# Designing a minibinder against a peptidyl-prolyl cis-trans isomerase

The target is a peptidyl-prolyl cis-trans isomerase, or one domain of it.

Target sequence: MTESNQSPGRASTATLHTNLGDINLTLFPDHAPKTVANFVGLADGTKYYSQPNAKNETEGPFFDGSIFHRVIDGFMIQGGDPTGTGRGGPGYRFGDEFHPELQFDRPYLLAMANAGPGTNGSQFFITVARTPHLNFKHTIFGEVADQGSRDVVDTIATTGTGAADQPLEDIVIERVSVEFED

Starting binder sequence: DEEEDEEMLAEAEEMLANAEALMESLARRLRGGASAESVSSELLDFLRELRDDGDFIGDDGDDDDGEDDDPDAWARDQREQALFLIRYYEEKLR

Predicted starting complex, target first:
């Protein structure tokens, strides 16, 4: 019996539990199944990765203890790099999942950072503006689910930053919880 | 700021229109007997050039980024993505 597509790629919601509040995310597994499965598997520690997480381990929840290392007011907040340098990832790359129904035509979209076509790893960003110039450059795989969460994202986005747009005080993803839907 | 936003929106709308026109053209060529490899390769070239031409959100993962790479699987995934887009527009042409 072939493995069902529903296990890791069927997550429909996730929550980033940050030191500034919770960010509830709606995921788009029907539009970006590989990307959602990657995010969820890194988040809950079920996906293999070969690079150290923020606790300097190569197993367990990948994002726990990582930061939003790059924040640009009026544009986006970026995280998912356990090194906090903007150059880290899980040790592998995978392909893009563009869908014509998902465009950067509204704020609060969840998408993958990359180093060129087909180089998705673990870094992701959440927009705070329309960014249509990013269409067909970044896989969109979710969105911020509710107003309370959008307020948290806005609080992060307007924080004071220093060199390389890094927040002056760390904004930490303390843990990520995932809910699977039928 | 407002004038700059309108210029960015207009440029992005033109880019989107160009991308859609290309995908529709490739879809017609695919129906006309062009190989899947040919049309997918052309779209991938366009997407690469599009990414090189403007802003993007980078994650330069230079270190140890090849440990789990399978170049054949990677290339297959890229082709599959390109063909998905082309066939999406092929369906719209019906």
């Amino acid at each position: 019996m072939t493995e069902s597509n529903q296990s890791p790629g069927r997550a429909s919601t996730a929550t980033l539990h940050t030191n500034l509040g919770d960010i509830n995310l709606t995921l788009f597994p029907d539009h970006a199944p590989k990307t959602v499965a990657n995010f969820v598997g890194l988040a809950d520690g079920t996906k293999y990765y070969s690079q150290p997480n923020a606790k300097n381990e190569t197993e367990g929840p990948f994002f726990d203890g990582s930061i939003f290392h790059r924040v640009i007011d009026g544009f986006m907040i970026q995280g998912g790099d356990p090194t906090g340098t903007g150059r880290g990832g899980p040790g592998y790359r995978f392909g893009d999942e563009f869908h014509p129904e998902l465009q950067f035509d509204r704020p609060y979209l969840l998408a993958m950072a990359n180093a060129g076509p087909g180089t998705n790893g673990s870094q992701f960003f959440i927009t705070v503006a329309r960014t249509p110039h990013l269409n067909f450059k970044h896989t969109i795989f979710g969105e911020v689910a509710d107003q309370g969460s959008r307020d948290v994202v806005d609080t992060i986005a307007t924080t004071g930053t220093g060199a390389a747009d890094q927040p002056l005080e760390d904004i930490v993803i303390e843990r990520v919880s995932v809910e699977f839907e039928d | 700021d407002e004038e700059e936003d309108e210029e960015m929106l207009a440029e992005a709308e033109e880019m989107l229109a160009n991308a859609e026109a290309l995908m529709e053209s490739l879809a017609r060529r695919l129906r006309g007997g062009a190989s899947a490899e040919s049309v997918s390769s052309e779209l991938l070239d366009f997407l690469r050039e599009l990414r090189d031409d403007g802003d993007f959100i980078g994650d330069d993962g230079d270190d140890d980024d090849g440990e789990d790479d399978d170049p054949d699987a990677w290339a297959r995934d890229q082709r599959e993505q390109a063909l998905f887009l082309i066939r999406y527009y092929e369906e719209k042409l019906r």

All structures and effects on binding described here are computed predictions, plausible but not measured.

## Round 1

The binder takes four swaps: L to M at position 47, G to A at 61, D to E at 65 and F to G at 84. It scores far below the starting design, which remains the running best. Binder M47 keeps leucine's contacts with target F98 and F136, while loop positions 61 and 65 only graze the target before and after. Binder G84 loses the ring that lay against target H99. Glycine may also destabilize helix 3, making it a likely but unproven culprit.

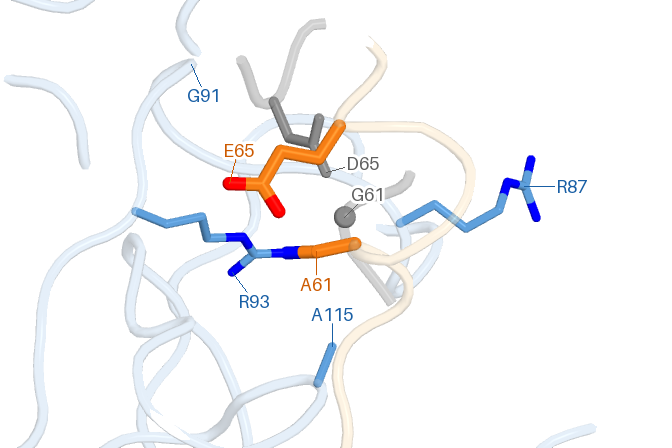
D to E at position 65 and G to A at 61 near target R87, R93 and A115, with old side chains gray, new ones orange and target residues blue. Throughout, dashed lines are the polar contacts of just the one model drawn; a bond that most other predictions lack is treated as absent in the text.

## Round 2

Swapping R to Y at position 51 increases predicted affinity, and this design becomes the running best. The arginine, in helix 2, hydrogen-bonds to target N114 and touches G116 and K137. Tyrosine keeps both touches, adds target P117 and bonds to the K137 backbone instead. Binder L50 and D53 also gain polar links to that lysine. A flat ring tipped with a hydroxyl seems well suited to this patch of proline and exposed backbone.

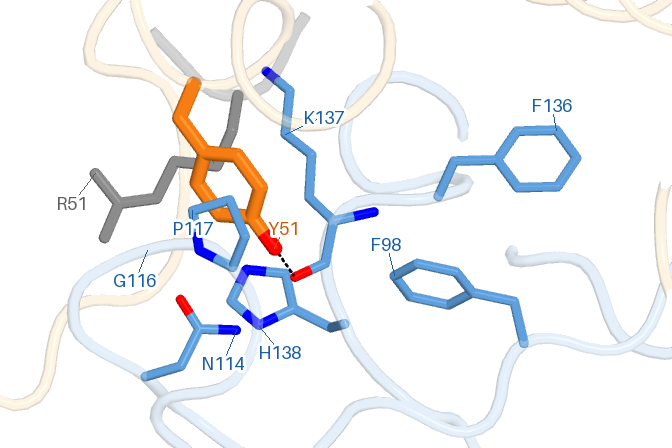
R to Y at position 51, with target N114, G116, P117 and K137.

## Round 3

With L to Y at position 47, D to E at 69, L to F at 85 and Y to R at 88, predicted affinity decreases sharply, so none is kept. Binder Y47 still meets target F98 and F136, and E69 gives up only a faint contact. In helix 3, F85 reaches more of the target and R88 hydrogen-bonds to target H99. However, binder L50 and D53 lose their links to target K137. The bulkier rings may nudge helix 2 out of place.

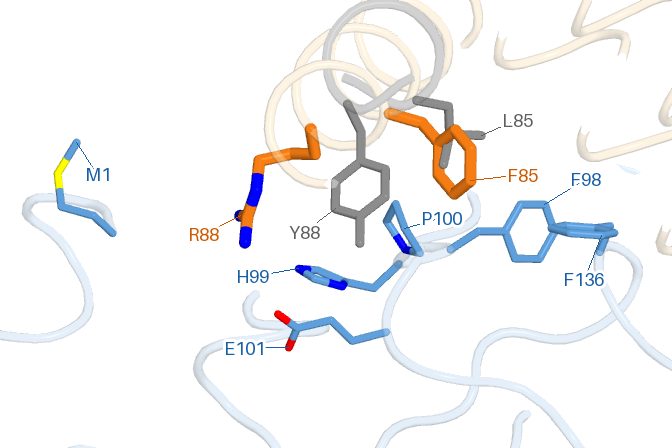
L to F at position 85 and Y to R at 88, beside target F98, H99 and P100.

## Round 4

The swaps are M to S at position 8, A to R at 12, Y to F at 51 and I to M at 57. The design scores far below the running best and is dropped. Binder M57 preserves isoleucine's contacts, while F51 lacks the hydroxyl that bonds to target K137. In helix 1, S8 and R12 let go of the patch at target P132 and H133, and binder L9, M15 and L16 lose contacts too. Perhaps arginine cannot fit where alanine sits.

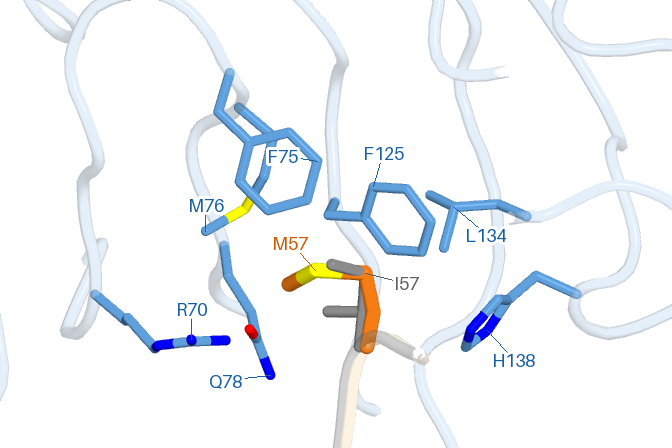
I to M at position 57, among target F75, M76, F125 and L134.

## Round 5

G to V at position 58 leaves predicted affinity essentially unchanged, and glycine stays. Either residue at this loop position hydrogen-bonds to target Q78 through its backbone, which may explain why the side chain matters little.

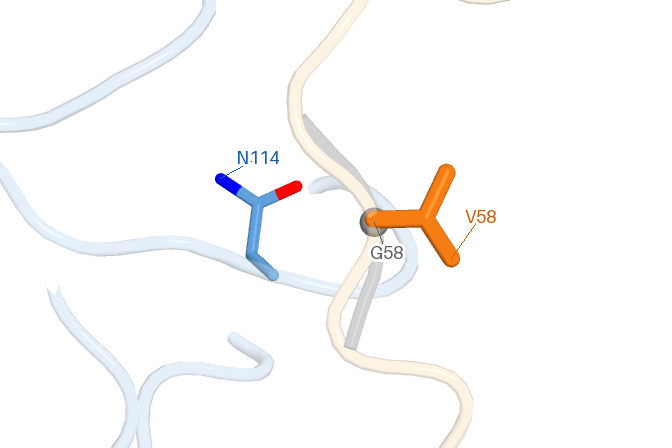
G to V at position 58, near target N114.

## Round 6

Pairing A to P at position 19 with I to S at 57 greatly decreases predicted affinity, and both are discarded. Binder I57 fills a largely hydrophobic pocket formed by target F75, M76, F125, L134 and H138. Small, polar serine contacts only target A113 and N114, and the binder shifts on the surface. Binder P19 still touches target F136, but proline tends to disrupt helices, and neighboring helix 1 contacts vanish. Either swap could be responsible.

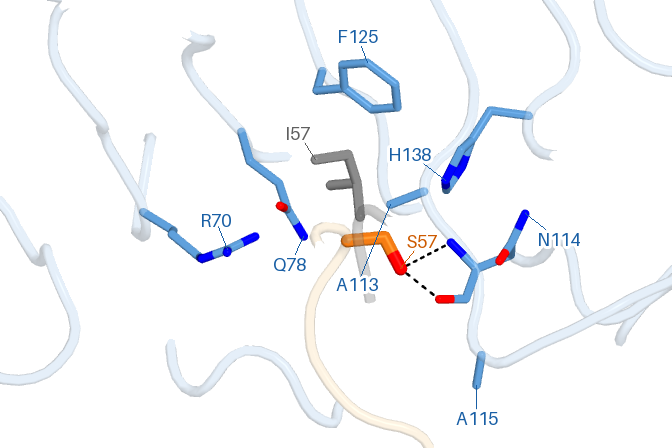
I to S at position 57, with target A113, N114, F125 and H138.

## Round 7

The design with D to Q at position 77 scores about level with the running best and is not adopted. This helix 3 residue trades a salt bridge with target K34 for a hydrogen bond to the target G95 backbone, apparently an even exchange.

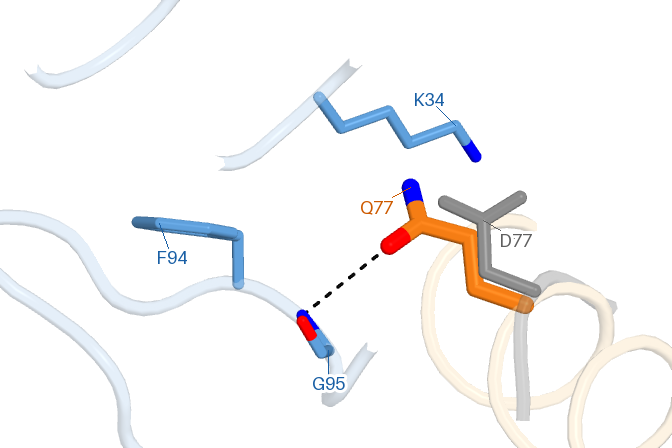
D to Q at position 77, near target K34, F94 and G95.

## Round 8

After D to Q at position 60 and Q to N at 81, predicted affinity holds steady, and the running best stands. Binder Q60 rests against target R87 as aspartate does. Binder N81, though shorter than glutamine, still reaches target D96, E97 and F98 and bonds to the F98 backbone. Either amide appears to serve.

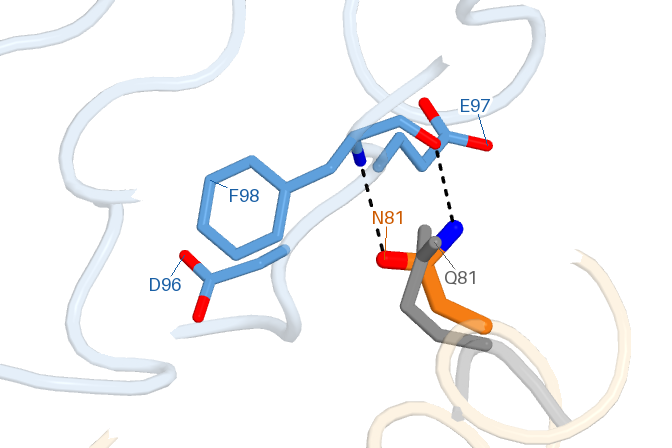
Q to N at position 81, beside target D96, E97 and F98.

## Round 9

The swaps are D to G at position 60 and W to R at 74. The result scores above the running best and replaces it. Binder G60 exchanges a contact with target R87 for a backbone-to-backbone hydrogen bond with G86. In helix 3, tryptophan lies against target G118, whereas arginine lies along target R93 and F94. Binder D59 gains a salt bridge to target R93, and binder Q78 bonds to target D96. This wider polar network may explain the gain, though neither swap is tested alone.

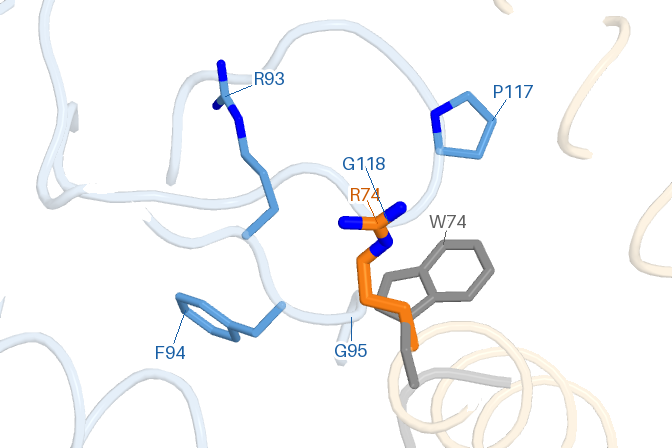
W to R at position 74, with target R93, F94 and G118.

## Round 10

This round combines D to E at position 55, G to A at 58, G to D at 60 and R to W at 74. Predicted affinity decreases, and the set is dropped. Binder E55 adds a hydrogen bond to target H133, A58 and D60 keep their backbone bonds, and W74 leaves target R93 and F94. Binder D53 also loses its salt bridge to target K137. Undoing the previous round's swaps is the simplest explanation.

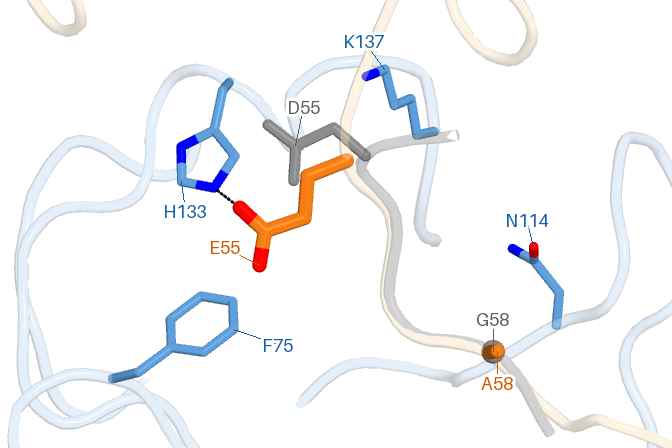
D to E at position 55 and G to A at 58, near target F75, H133 and K137.

## Round 11

Swapping G to S at position 58 makes no real difference to predicted affinity, so glycine remains. The backbone bond to target Q78 survives, as it does with valine and alanine. Binder G60 loses its bond to target G86 at little apparent cost, suggesting that this bond is dispensable.

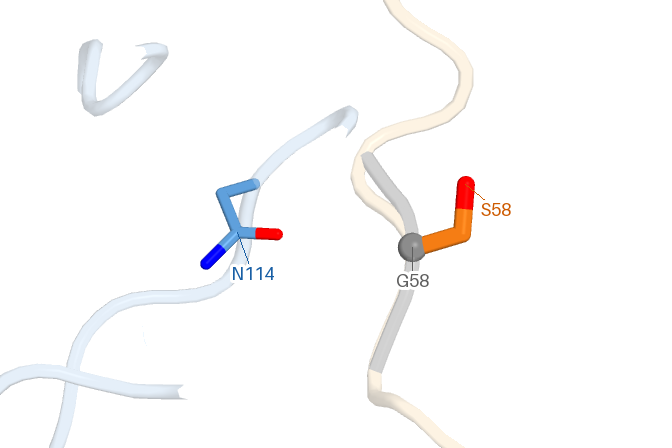
G to S at position 58, near target N114.

## Round 12

With E to V at position 13, L to M at 50, D to E at 59 and E to K at 80, the design scores below the running best and is set aside. Positions 13 and 80 have little target contact either way. Binder M50 touches target F136 instead of K137, and binder Y51 loses its bond to that lysine. The longer binder E59 forfeits the salt bridge to target R93 and a backbone bond to Q123, so reach may matter here as well as charge.

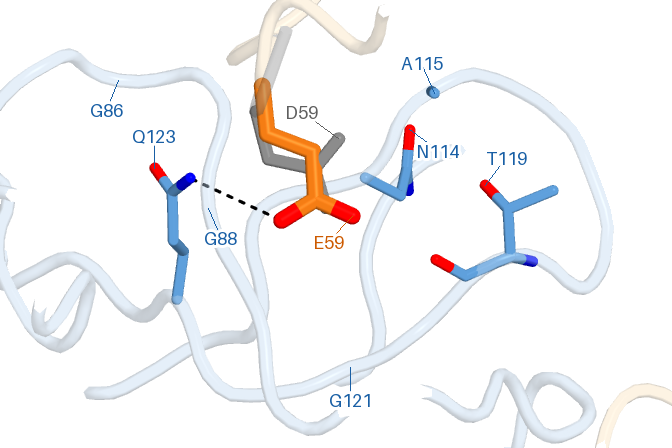
D to E at position 59, with target N114, A115 and Q123.

## Round 13

The binder takes D to R at position 5, E to D at 13, L to T at 16 and Q to N at 81. Predicted affinity increases, and all four carry forward. In helix 1, D13 forms a new salt bridge with target R130. Binder T16 hydrogen-bonds to target N135, while binder E20 takes over leucine's former partners, target Q103 and F136. These polar contacts are the likeliest source of the gain, since binder R5 has no stable partner and N81 was part of a neutral pair in round 8.

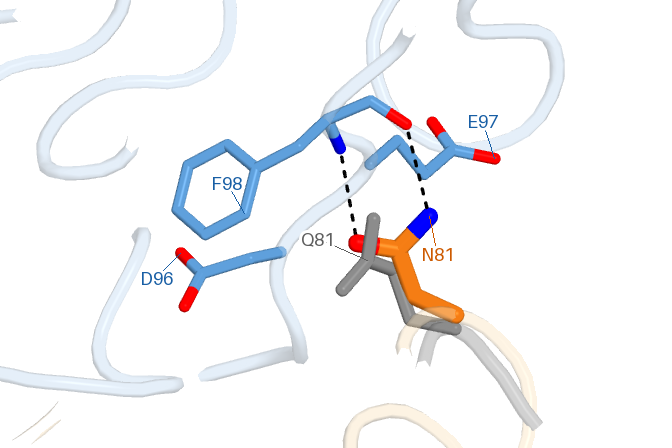
Q to N at position 81, alongside target D96, E97 and F98.

## Round 14

Next come R to V at position 48, Y to K at 51, D to Y at 64 and Y to D at 88. Together they score below the running best and are not kept. Binder V48 hardly reaches target P117, K51 loses target K137, and D88 retains target P100 but not H99 or E101. Both new charges could be repelled by like charges on the target. Binder Y64 finds fresh contacts around target P90, evidently too little to compensate.

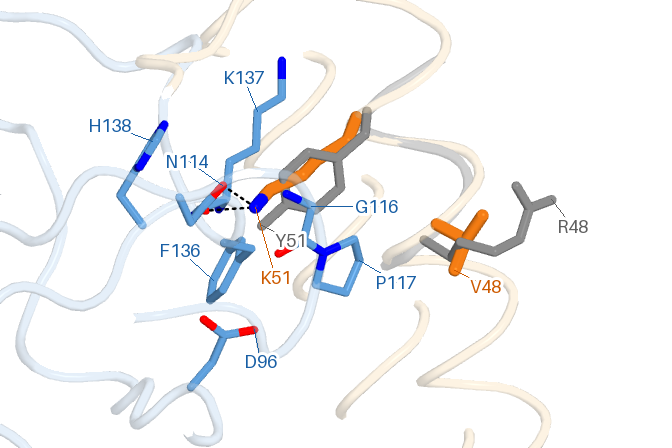
Y to K at position 51 and R to V at 48, near target G116, P117 and K137.

## Round 15

The swaps are L to I at position 9, E to D at 20, D to T at 64 and L to D at 85. Predicted affinity decreases steeply, leaving the running best in place. Binder T64 gains a contact with target G88, but I9 and D20 only brush their former partners. Binder L85 covers target F98, H99 and P100, whereas aspartate scarcely meets F98. A short, charged side chain probably suits this mostly nonpolar patch poorly, though the helix 1 losses may contribute.

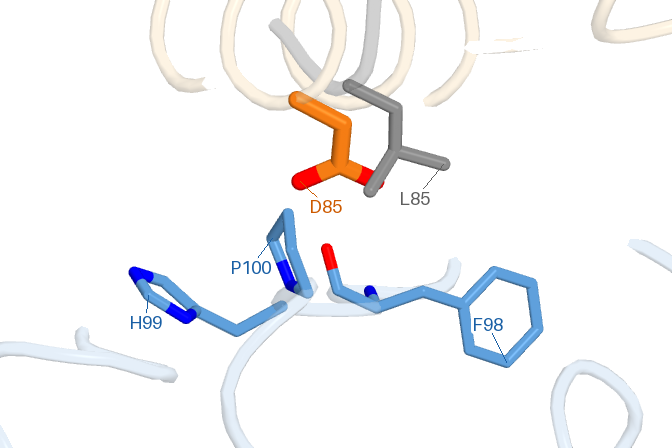
L to D at position 85, beside target F98, H99 and P100.

## Round 16

Pairing A to G at position 12 with I to V at 57 scores about the same as the running best, and neither is adopted. Binder G12 only skims target P132 and H133, but its helix neighbors gain contacts. Binder V57 loses target M76 and A113 while keeping the rest of the pocket and its backbone bonds, so a smaller hydrophobic residue seems tolerated.

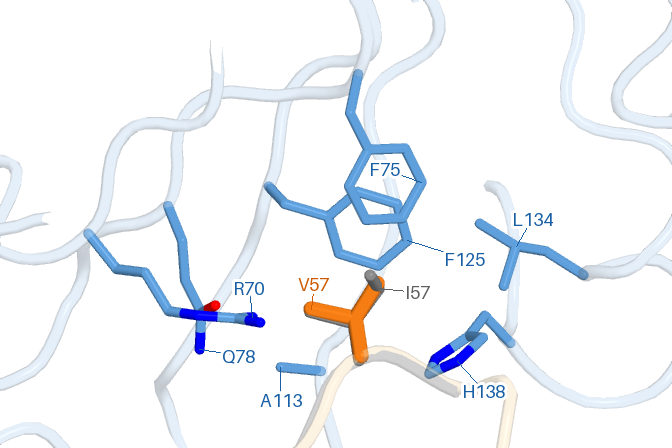
I to V at position 57, among target F75, F125, L134 and H138.

## What this target wants from a binder

The best design overall comes from round 13 and scores far above the start. Its new residues are R5, D13, T16, Y51, G60, R74 and N81.

Final binder sequence: DEEEREEMLAEADEMTANAEALMESLARRLRGGASAESVSSELLDFLRELYDDGDFIGDGGDDDDGEDDDPDARARDQRENALFLIRYYEEKLR

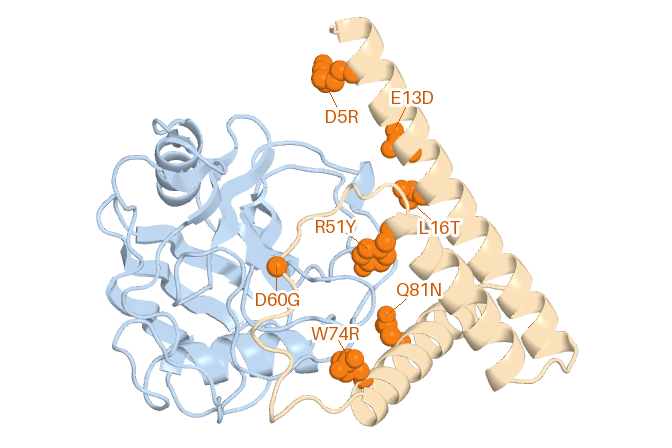
The final complex, with the target pale blue, the binder pale orange and side chains that differ from the start as orange spheres.

In the binder's loop, the predictions favor isoleucine or valine at 57 for the pocket around target F75 and F125, supported by backbone bonds to target N114 and H138. Binder position 58 is permissive, while aspartate at 59 reaches target R93. In helix 2, tyrosine at 51 is the only gain traced to a single swap, and links to target K137 repeatedly disappear in lower-scoring designs.

The remaining preferences are less certain because they come from grouped swaps. Helix 1 appears to favor a small residue at 12 and short polar ones at 13 and 16, facing target R130 and N135. Leucines at binder 47 and 85 and rings at 84 and 88 cover target F98 to P100 and F136. Glycine at 60 with arginine at 74 is favored, and either amide serves at 81.

The predictions argue against proline at 19, glycine at 84, a polar residue at 57, new charges at 12, 85 or 88, and larger rings at 47 and 85 together.